# Antibody mutations at the surface of a Microlunatus blue-light sensor

The target was a Microlunatus protein annotated as "sensors of blue-light using FAD", possibly a single domain of it: MVFQLAYGSVASRSLDRDALLALLRQSRSNNTERGVTGMLLCSEGRFFQLLEGSRAEVLDLFATIAEDPRHHAVTTLAERHRLLRQFPSWTMAFRDLVTEPIAEPGYTALFDEALEKAPWAAVALLDRMRPSGPNGWPTVHPNRVLGLP

The starting antibody Fv, numbered sequentially along each chain, was: VH: QVQLPESGPRLVKPSETLSLTCSVSGESISNPNSLWTWIRQHPGKGLEWIGNIYYSGITNYSPSLKTRLTISIDTSKNQFYLRLNSATAADTAVYYCARITAEEIDPEGTEKLTAVWGQGTTVTVSS VL: DIVMTQSPLSLPVTPGEPASISCRSSQSLLDIEGNNFLDWYLQKPGQSPQLLIYLASNRASGVPDRFSGSGSGTYFTLKISRVEAEDVGVYYCMQNFSDSYTFGQGTKVEIK

Co-folded model of the target and the binder:
């Protein structure tokens, strides 16, 4: 069993590419230390993030994330358990929906509804996300796409 | 037609390392929806879970074996491995590898679980 | 860790009659969403184990509908509505609620 926590937040200021890469690097380091995997979706300074792993480590990590001054309005959208990790190869998978939109119908609407604190939409968004899905979800580590090691 | 043959020495001396290979054929081991698992069965007894690994290298180990146990994966060879240090007679068993897969089958996120097991290999720990 | 206790450990059966196996866990396997993290396996004589039931009540692909799982929390049941000769073997419950998986002791089902 794997505990999943999905949350939404808003960037405290506009993130350029370097700021985003620094955020991703730090998140991946923190996640690695705790055996946490997950993903981050962003669109125009709004974040939807999934954390998965042991309940204790996910909740402890989330408490730290909630205090990060780089974002605000941090809101838990969903908590659940799953049989297996959804993103086992990713300490943090990443996708910017502005630059790399998802072609699957209704995906953007689910993102918007999830961030408006609709728990059903957050769960529906999680259930549509699979790393090997036909929706163009990356099968390559985001570091390689962004030019990171 | 996924197949999971186990291989390795059938006889291991006490205090030595028990090492097994699971060779995956019929699909890629780099499946994000799959969990690569070791299970054993002692003579005339039930099943015991040893541990598992995702293709990324993330592992979970049985607490009773954790201090002696290493599970590893080589995606380029389509294989995953069991290494159990300091073997004793209590480690005599049939060893199975298995693939556990969870897939979503509907928009509501219902999961379907499948399991494929190897044929098993007997390992005896004896002088 | 979570201890899984099966009953009975030996179950002689007559073909065509029903059979029932129980499994008890030392702690609840129920999550906040109402899922029970319990599986049932069958090991037929001379074969590797095969999955029968997952999440307490879902039949795996190819498993006949004479097999059914039920229960919640700490108490679970596998039922065979009409036992067939091919159903002989050892039945195991297994929990995957924690980070480590544990099996019950097994229930040997055999023809009288």
């Amino acid at each position: 069993m794997v505990f999943q926590l999905a949350y939404g937040s808003v960037a405290s200021r506009s993130l350029d590419r370097d700021a985003l890469l620094a955020l991703l690097r730090q998140s991946r380091s923190n996640n690695t230390e705790r055996g946490v995997t997950g993903m981050l979706l962003c669109s125009e300074g709004r974040f939807f993030q999934l954390l998965e792993g042991s309940r204790a480590e996910v909740l402890d990590l989330f408490a730290t994330i909630a205090e990060d001054p780089r974002h605000h309005a941090v809101t838990t959208l969903a908590e659940r358990h799953r049989l297996l990790r959804q993103f086992p190869s990713w300490t943090m998978a990443f996708r910017d929906l502005v630059t790399e939109p998802i072609a699957e119908p209704g995906y953007t609407a689910l993102f918007d509804e999830a961030l408006e604190k609709a728990p059903w939409a957050a769960v529906a968004l999680l259930d549509r996300m699979r790393p090997s899905g036909p929706n163009g979800w990356p099968t390559v580590h985001p570091n390689r796409v962004l030019g990171l090691p | 037609q996924v197949q999971l043959p186990e291989s390795g020495p059938r006889l291991v001396k006490p205090s030595e390392t028990l090492s097994l290979t699971c060779s995956v054929s019929g699909e890629s081991i780099s499946n994000p929806n799959s969990l690569w698992t070791w299970i054993r069965q002692h003579p005339g007894k039930g099943l015991e879970w040893i541990g598992n690994i995702y293709y990324s290298g993330i592992t979970n180990y049985s607490p009773s074996l954790k201090t002696r146990l290493t599970i590893s994966i080589d995606t380029s060879k389509n294989q995953f491995y069991l290494r159990l240090n300091s073997a004793t007679a209590a480690d005599t068993a049939v060893y199975y590898c298995a693939r556990i897969t969870a897939e979503e089958i509907d928009p509501e996120g219902t999961e379907k679980l499948t399991a494929v097991w190897g044929q098993g290999t007997t390992v005896t720990v004896s002088s | 860790d979570i201890v899984m206790t099966q009953s009975p450990l030996s179950l002689p059966v007559t073909p065509g009659e029903p059979a029932s196996i129980s499994c008890r866990s030392s702690q609840s396997l129920l999550d906040i969403e109402g899922n029970n993290f319990l599986d049932w396996y069958l090991q037929k004589p001379g074969q590797s184990p095969q999955l029968l039931i997952y999440l307490a009540s879902n039949r795996a692909s190819g498993v006949p509908d004479r097999f059914s799982g039920s229960g919640s929390g700490t108490y679970f049941t596998l039922k065979i509505s009409r036992v067939e000769a091919e159903d002989v073997g050892v039945y195991y419950c297994m929990q995957n609620f924690s980070d480590s998986y544990t099996f019950g002791q097994g229930t040997k089902v055999e023809i009288k």

Every structure and binding effect described here was computed rather than measured.

## Heavy-chain CDR-H2 and CDR-H3

The first design combined heavy-chain Y54M and S56V, with a strongly unfavorable predicted effect on binding. Y54 had rested against target R85 and P88, hydrogen-bonding to the R85 backbone, while S56 had touched target S89 and bonded to the P88 backbone. The mutant could not be placed reliably. Both mutations removed a hydroxyl, a plausible cause, but their effects could not be separated. The starting Fv remained the working design.

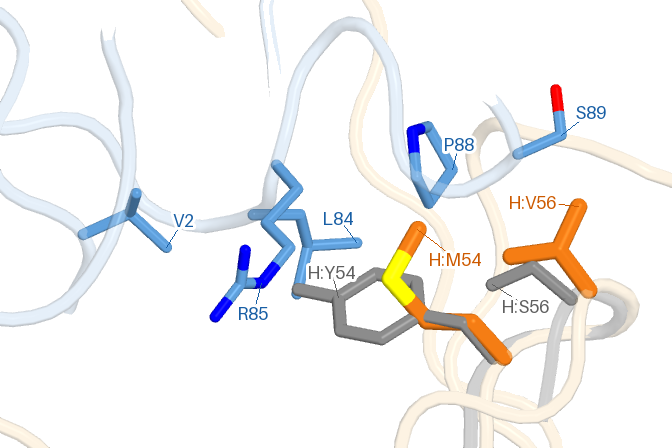
Heavy-chain Y54M and S56V laid onto the earlier pose near target R85, P88 and S89, with old side chains gray, new ones orange and target residues blue. Here and below, any dashes link polar atoms that lie close in one sampled model; the text goes by what most predictions agree on, which may be fewer bonds.

Heavy-chain G109E appeared neutral in the prediction. The glycine backbone had hydrogen-bonded to target R82, whereas the glutamate made no lasting contact. That bond was apparently dispensable, and the mutation was not kept.

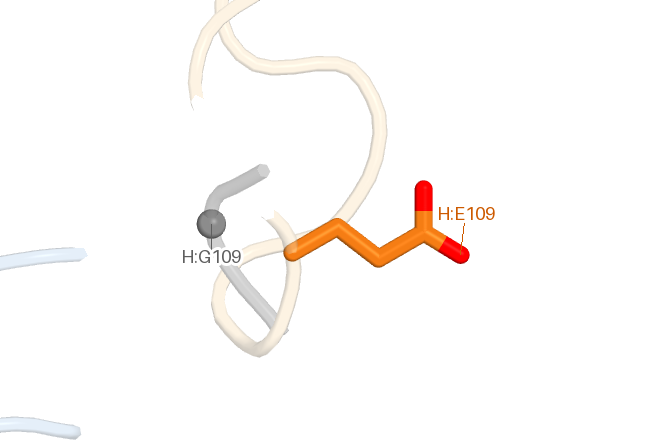
Heavy-chain G109E, with the old binder laid onto the new pose and no target residue close enough to draw.

With heavy-chain E111I in place, the antibody was predicted to bind far worse. E111 had lain against target R82 and L83, forming a salt bridge with the arginine and a hydrogen bond to the leucine backbone. The mutant had no dependable pose, probably because an isoleucine side chain can supply neither polar interaction. E111 stayed.

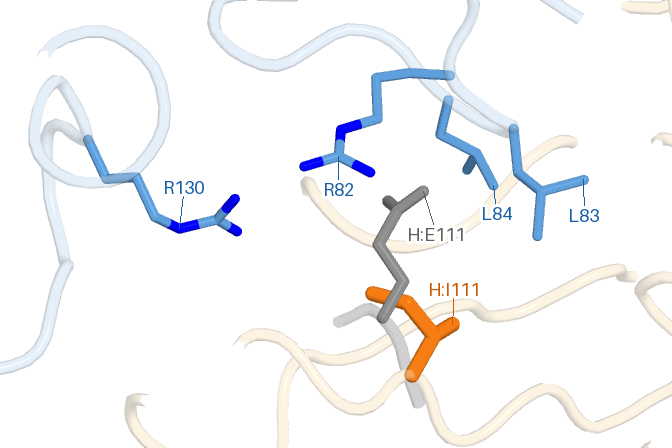
Heavy-chain E111I near target R82, L83, L84 and R130.

Heavy-chain L113I left the predicted hold on the target about as it was, and was not adopted. Both isomers packed against target L83. Elsewhere, heavy-chain Y54 gained contact with target L84, while the salt bridges from heavy-chain E104 to target R130 and from E111 to R82 disappeared. This suggested that E111 offered more than its salt bridge alone.

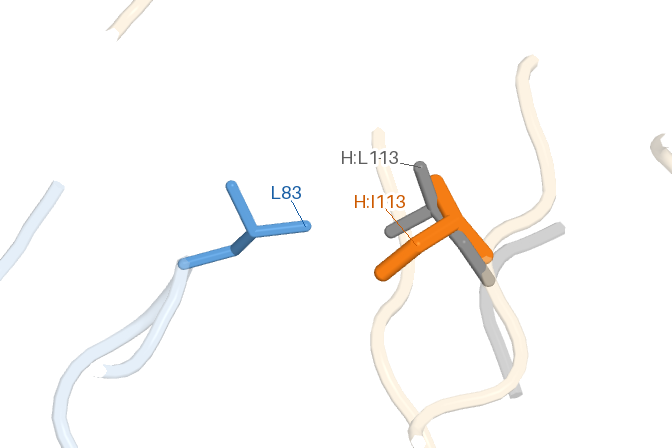
Heavy-chain L113I beside target L83.

## Around target R80 to S89

When heavy-chain L35I and Y54W were modeled together, the complex was destabilized. L35 had packed on target L84, next to the stretch held by Y54, and the mutant gave no trustworthy pose. Earlier branching at position 35 or a larger ring lacking the hydroxyl at 54 could have spoiled the fit. Neither was retained.

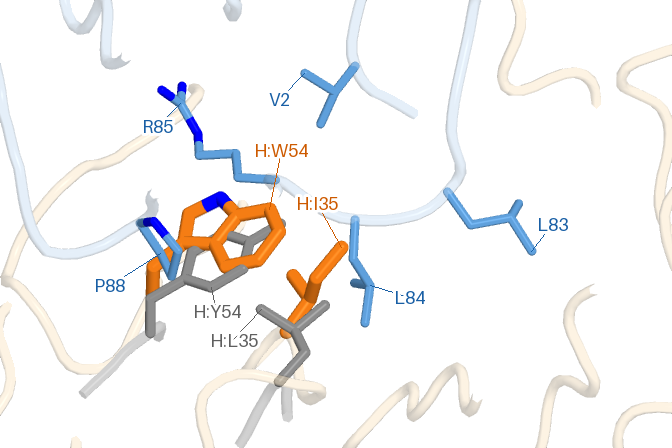
Heavy-chain L35I and Y54W near target L84, R85 and P88.

As a result of heavy-chain T101L and light-chain E33W, predicted affinity decreased. T101 had only grazed target L84, and E33 had lain against target R80. Trading an acid for a bulky ring beside an arginine may have hurt, but without a reliable pose the cause stayed open. The pair was dropped.

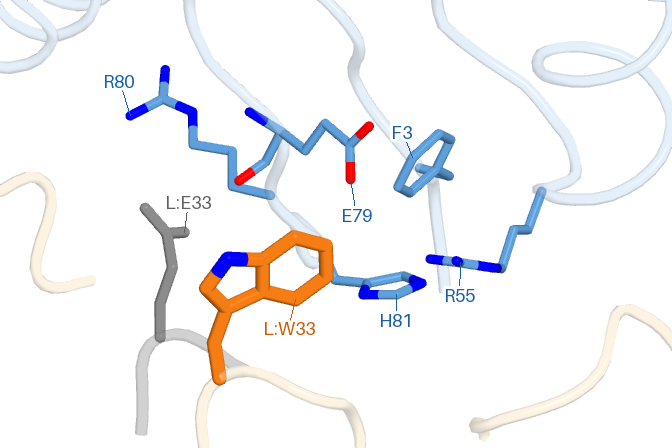
Light-chain E33W near target E79, R80 and H81.

Heavy-chain S56I with light-chain D99Q had a strongly unfavorable predicted effect and was discarded. D99 had merely brushed target M1 and S54, whereas S56 had bonded to the target P88 backbone. No dependable pose emerged. As with valine earlier, a branched hydrophobic residue at 56 accompanied a large loss, which implicated the serine without isolating it.

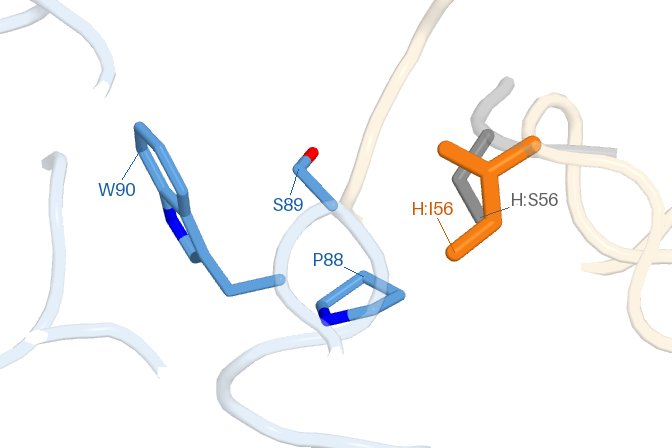
Heavy-chain S56I near target P88, S89 and W90.

## The light-chain loops and nearby heavy-chain positions

Light-chain N35K appeared to boost binding in the prediction. The asparagine had made no consistent contact, but the lysine hydrogen-bonded to the backbone of target H81. Its longer reach probably allowed this, and the bond seemed to outweigh any repulsion from nearby target R82. N35K entered the working design.

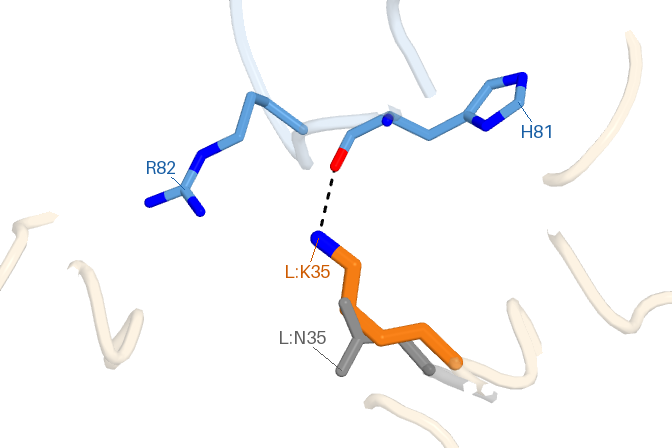
Light-chain N35K beside target H81 and R82.

With heavy-chain N60G and light-chain Y101R added, the antibody was predicted to bind better, and both were carried forward. Position 60 had no stable target contact before or after. Y101 had bonded to the backbone of target M1, whereas the arginine only skimmed target L84. Meanwhile, light-chain N96 gained a hydrogen bond to the M1 backbone, and heavy-chain I58 gained packing on target R85. These indirect changes may have helped, but neither mutation could be credited alone.

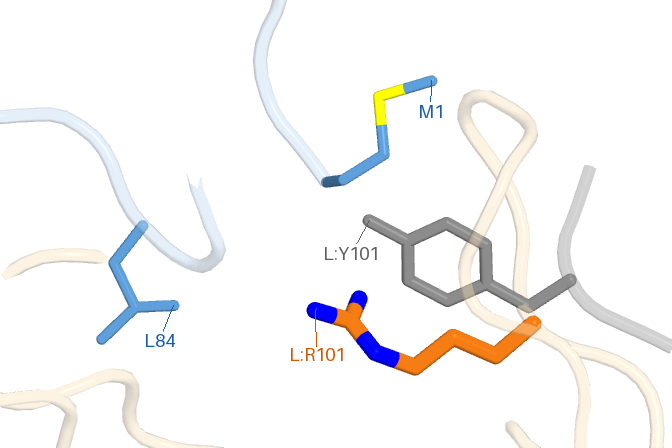
Light-chain Y101R near target M1 and L84.

## Heavy-chain CDR-H1 and CDR-H2

Heavy-chain S30I left the modeled grip essentially unchanged and was not kept. Neither residue engaged the target consistently, so the added hydrophobic surface presumably had nothing to bury against.

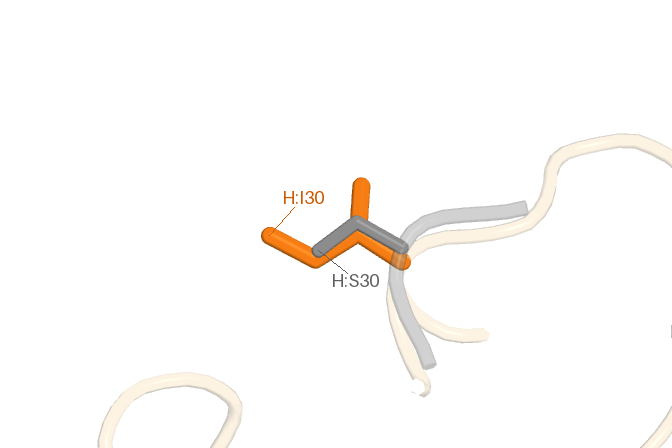
Heavy-chain S30I, with no target residue close enough to draw.

When heavy-chain Y54F and I58L were modeled, the complex was greatly destabilized, and the pair was set aside. F54 still packed on target R85 and P88 and also reached L84, but the hydrogen bond to the R85 backbone was gone. L58 kept the isoleucine's contact with R85 and lost that with P88, while light-chain D99 gained packing on target S54. Since phenylalanine is tyrosine without its hydroxyl, that group was a natural suspect, although I58L may have contributed.

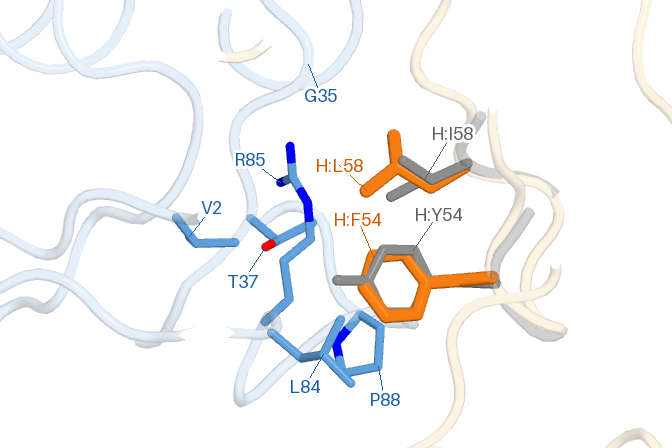
Heavy-chain Y54F and I58L near target L84, R85 and P88.

## Target H81 and its flanking arginines

As a result of light-chain D31S, predicted affinity increased, and the mutation joined the working design. The aspartate had both touched and hydrogen-bonded to target H81; the serine only touched it. Light-chain I32 now also packed on H81, perhaps because a smaller, uncharged neighbor let the loop settle differently. In the heavy chain, P32 gained contact with target R130, E104 left R130 and bonded to target Q86, and G109 lost its bond to R82. The local contacts alone did not explain the gain.

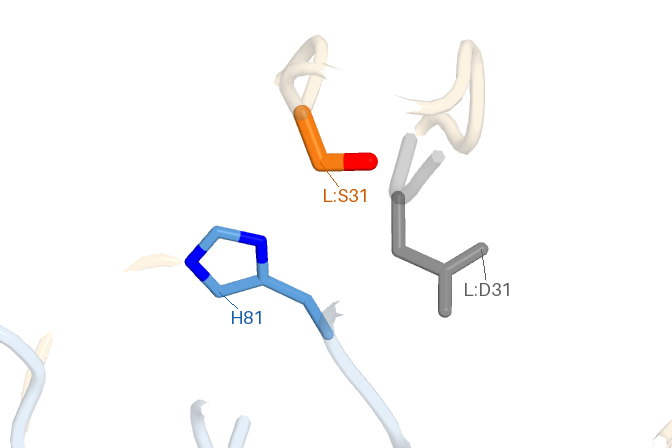
Light-chain D31S beside target H81.

Heavy-chain E104L had a neutral predicted effect. The glutamate had formed salt bridges with target R80 and R82 and a hydrogen bond to Q86, while leucine retained only the packing on R82. New contacts may have compensated: heavy-chain A102 met target L83, and heavy-chain P107 touched target A124 and bonded through its backbone to R80. Exposed salt bridges also often yield little, because water solvates their charges well. E104 remained.

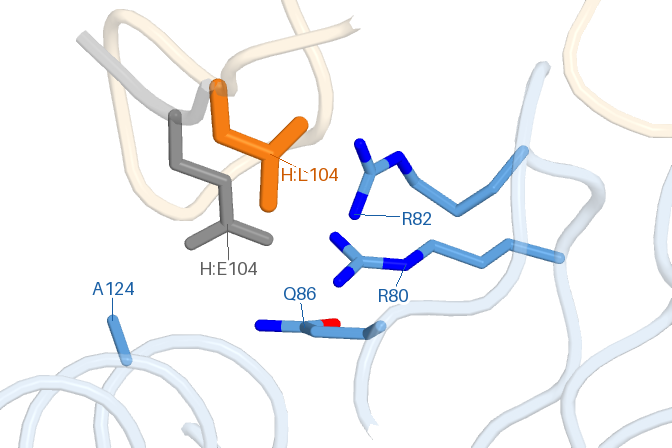
Heavy-chain E104L near target R80, R82, Q86 and A124.

## Target L83 to R85 and the adjoining surface

Heavy-chain Y54E with light-chain F37L appeared to compromise predicted binding severely, and neither was kept. E54 touched only target L84, giving up the tyrosine's hold on R85 and P88. L37 still met target M1 and H81 but lost the phenylalanine's contacts with R82 and L83. The pose shifted: heavy-chain L35 and I100 reached L83, while S56 lost its P88 backbone bond. Both aromatic rings may have helped fix the antibody's orientation.

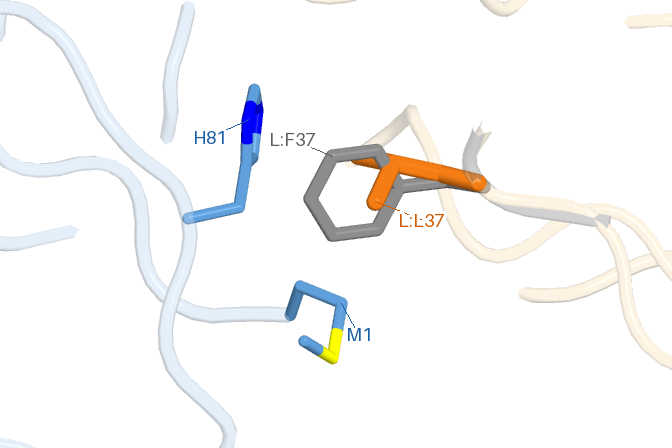
Light-chain F37L near target M1 and H81, with the old binder laid onto the new pose.

With heavy-chain I58Y and light-chain D99I in place, the antibody was predicted to bind worse. I58 had packed on target R85; tyrosine kept that contact, reached target G35 and T37, and hydrogen-bonded to R85 and the G35 backbone. I99 lost the aspartate's faint contact with target S54, and heavy-chain A102 gained packing on L83. The richer contacts did not explain the decline, and the pair was not adopted.

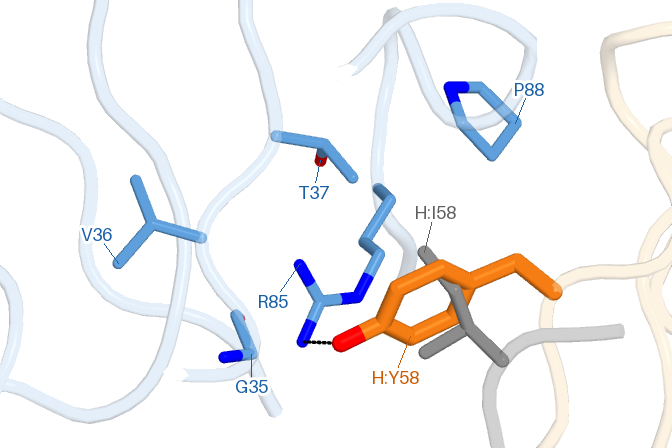
Heavy-chain I58Y near target G35, T37 and R85.

## The whole interface

The best design carried heavy-chain N60G and light-chain D31S, N35K and Y101R. It was predicted to bind far better than the starting Fv, with moderate confidence in its modeled interface.

Its sequence was: VH: QVQLPESGPRLVKPSETLSLTCSVSGESISNPNSLWTWIRQHPGKGLEWIGNIYYSGITGYSPSLKTRLTISIDTSKNQFYLRLNSATAADTAVYYCARITAEEIDPEGTEKLTAVWGQGTTVTVSS VL: DIVMTQSPLSLPVTPGEPASISCRSSQSLLSIEGKNFLDWYLQKPGQSPQLLIYLASNRASGVPDRFSGSGSGTYFTLKISRVEAEDVGVYYCMQNFSDSRTFGQGTKVEIK

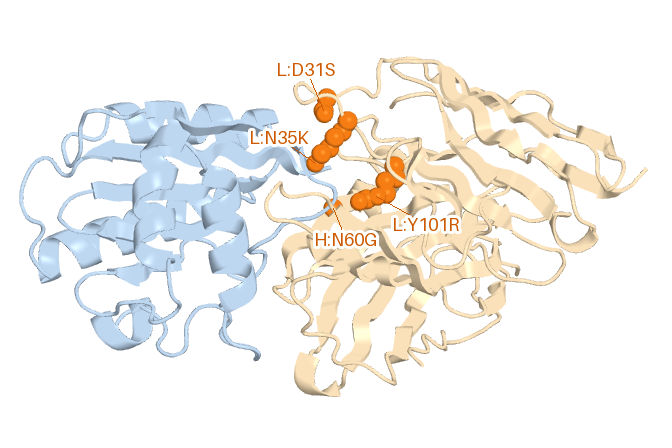
The final complex, with the target pale blue, the antibody pale orange and side chains differing from the start as orange spheres.

The predictions favored a binder that followed target R80 to S89, combining packing with hydrogen bonds to the target backbone. They favored glutamate at heavy-chain 111 against target R82 and L83, and lysine at light-chain 35 with serine at 31 beside target H81. Paired mutations also pointed to keeping tyrosine at heavy-chain 54 and a small hydroxyl side chain at 56. Hydrophobic packing came from heavy-chain L35, I58 and L113, the last tolerating isoleucine, and from light-chain F37, while light-chain N96 and F97 held target M1.

The predictions disfavored a hydrophobic replacement at heavy-chain 111 and, less directly, branched hydrophobic residues at 56 or any tested substitute for Y54. Heavy-chain 30, 104 and 109 tolerated the mutations tried, and extra contacts alone did not guarantee better predicted binding.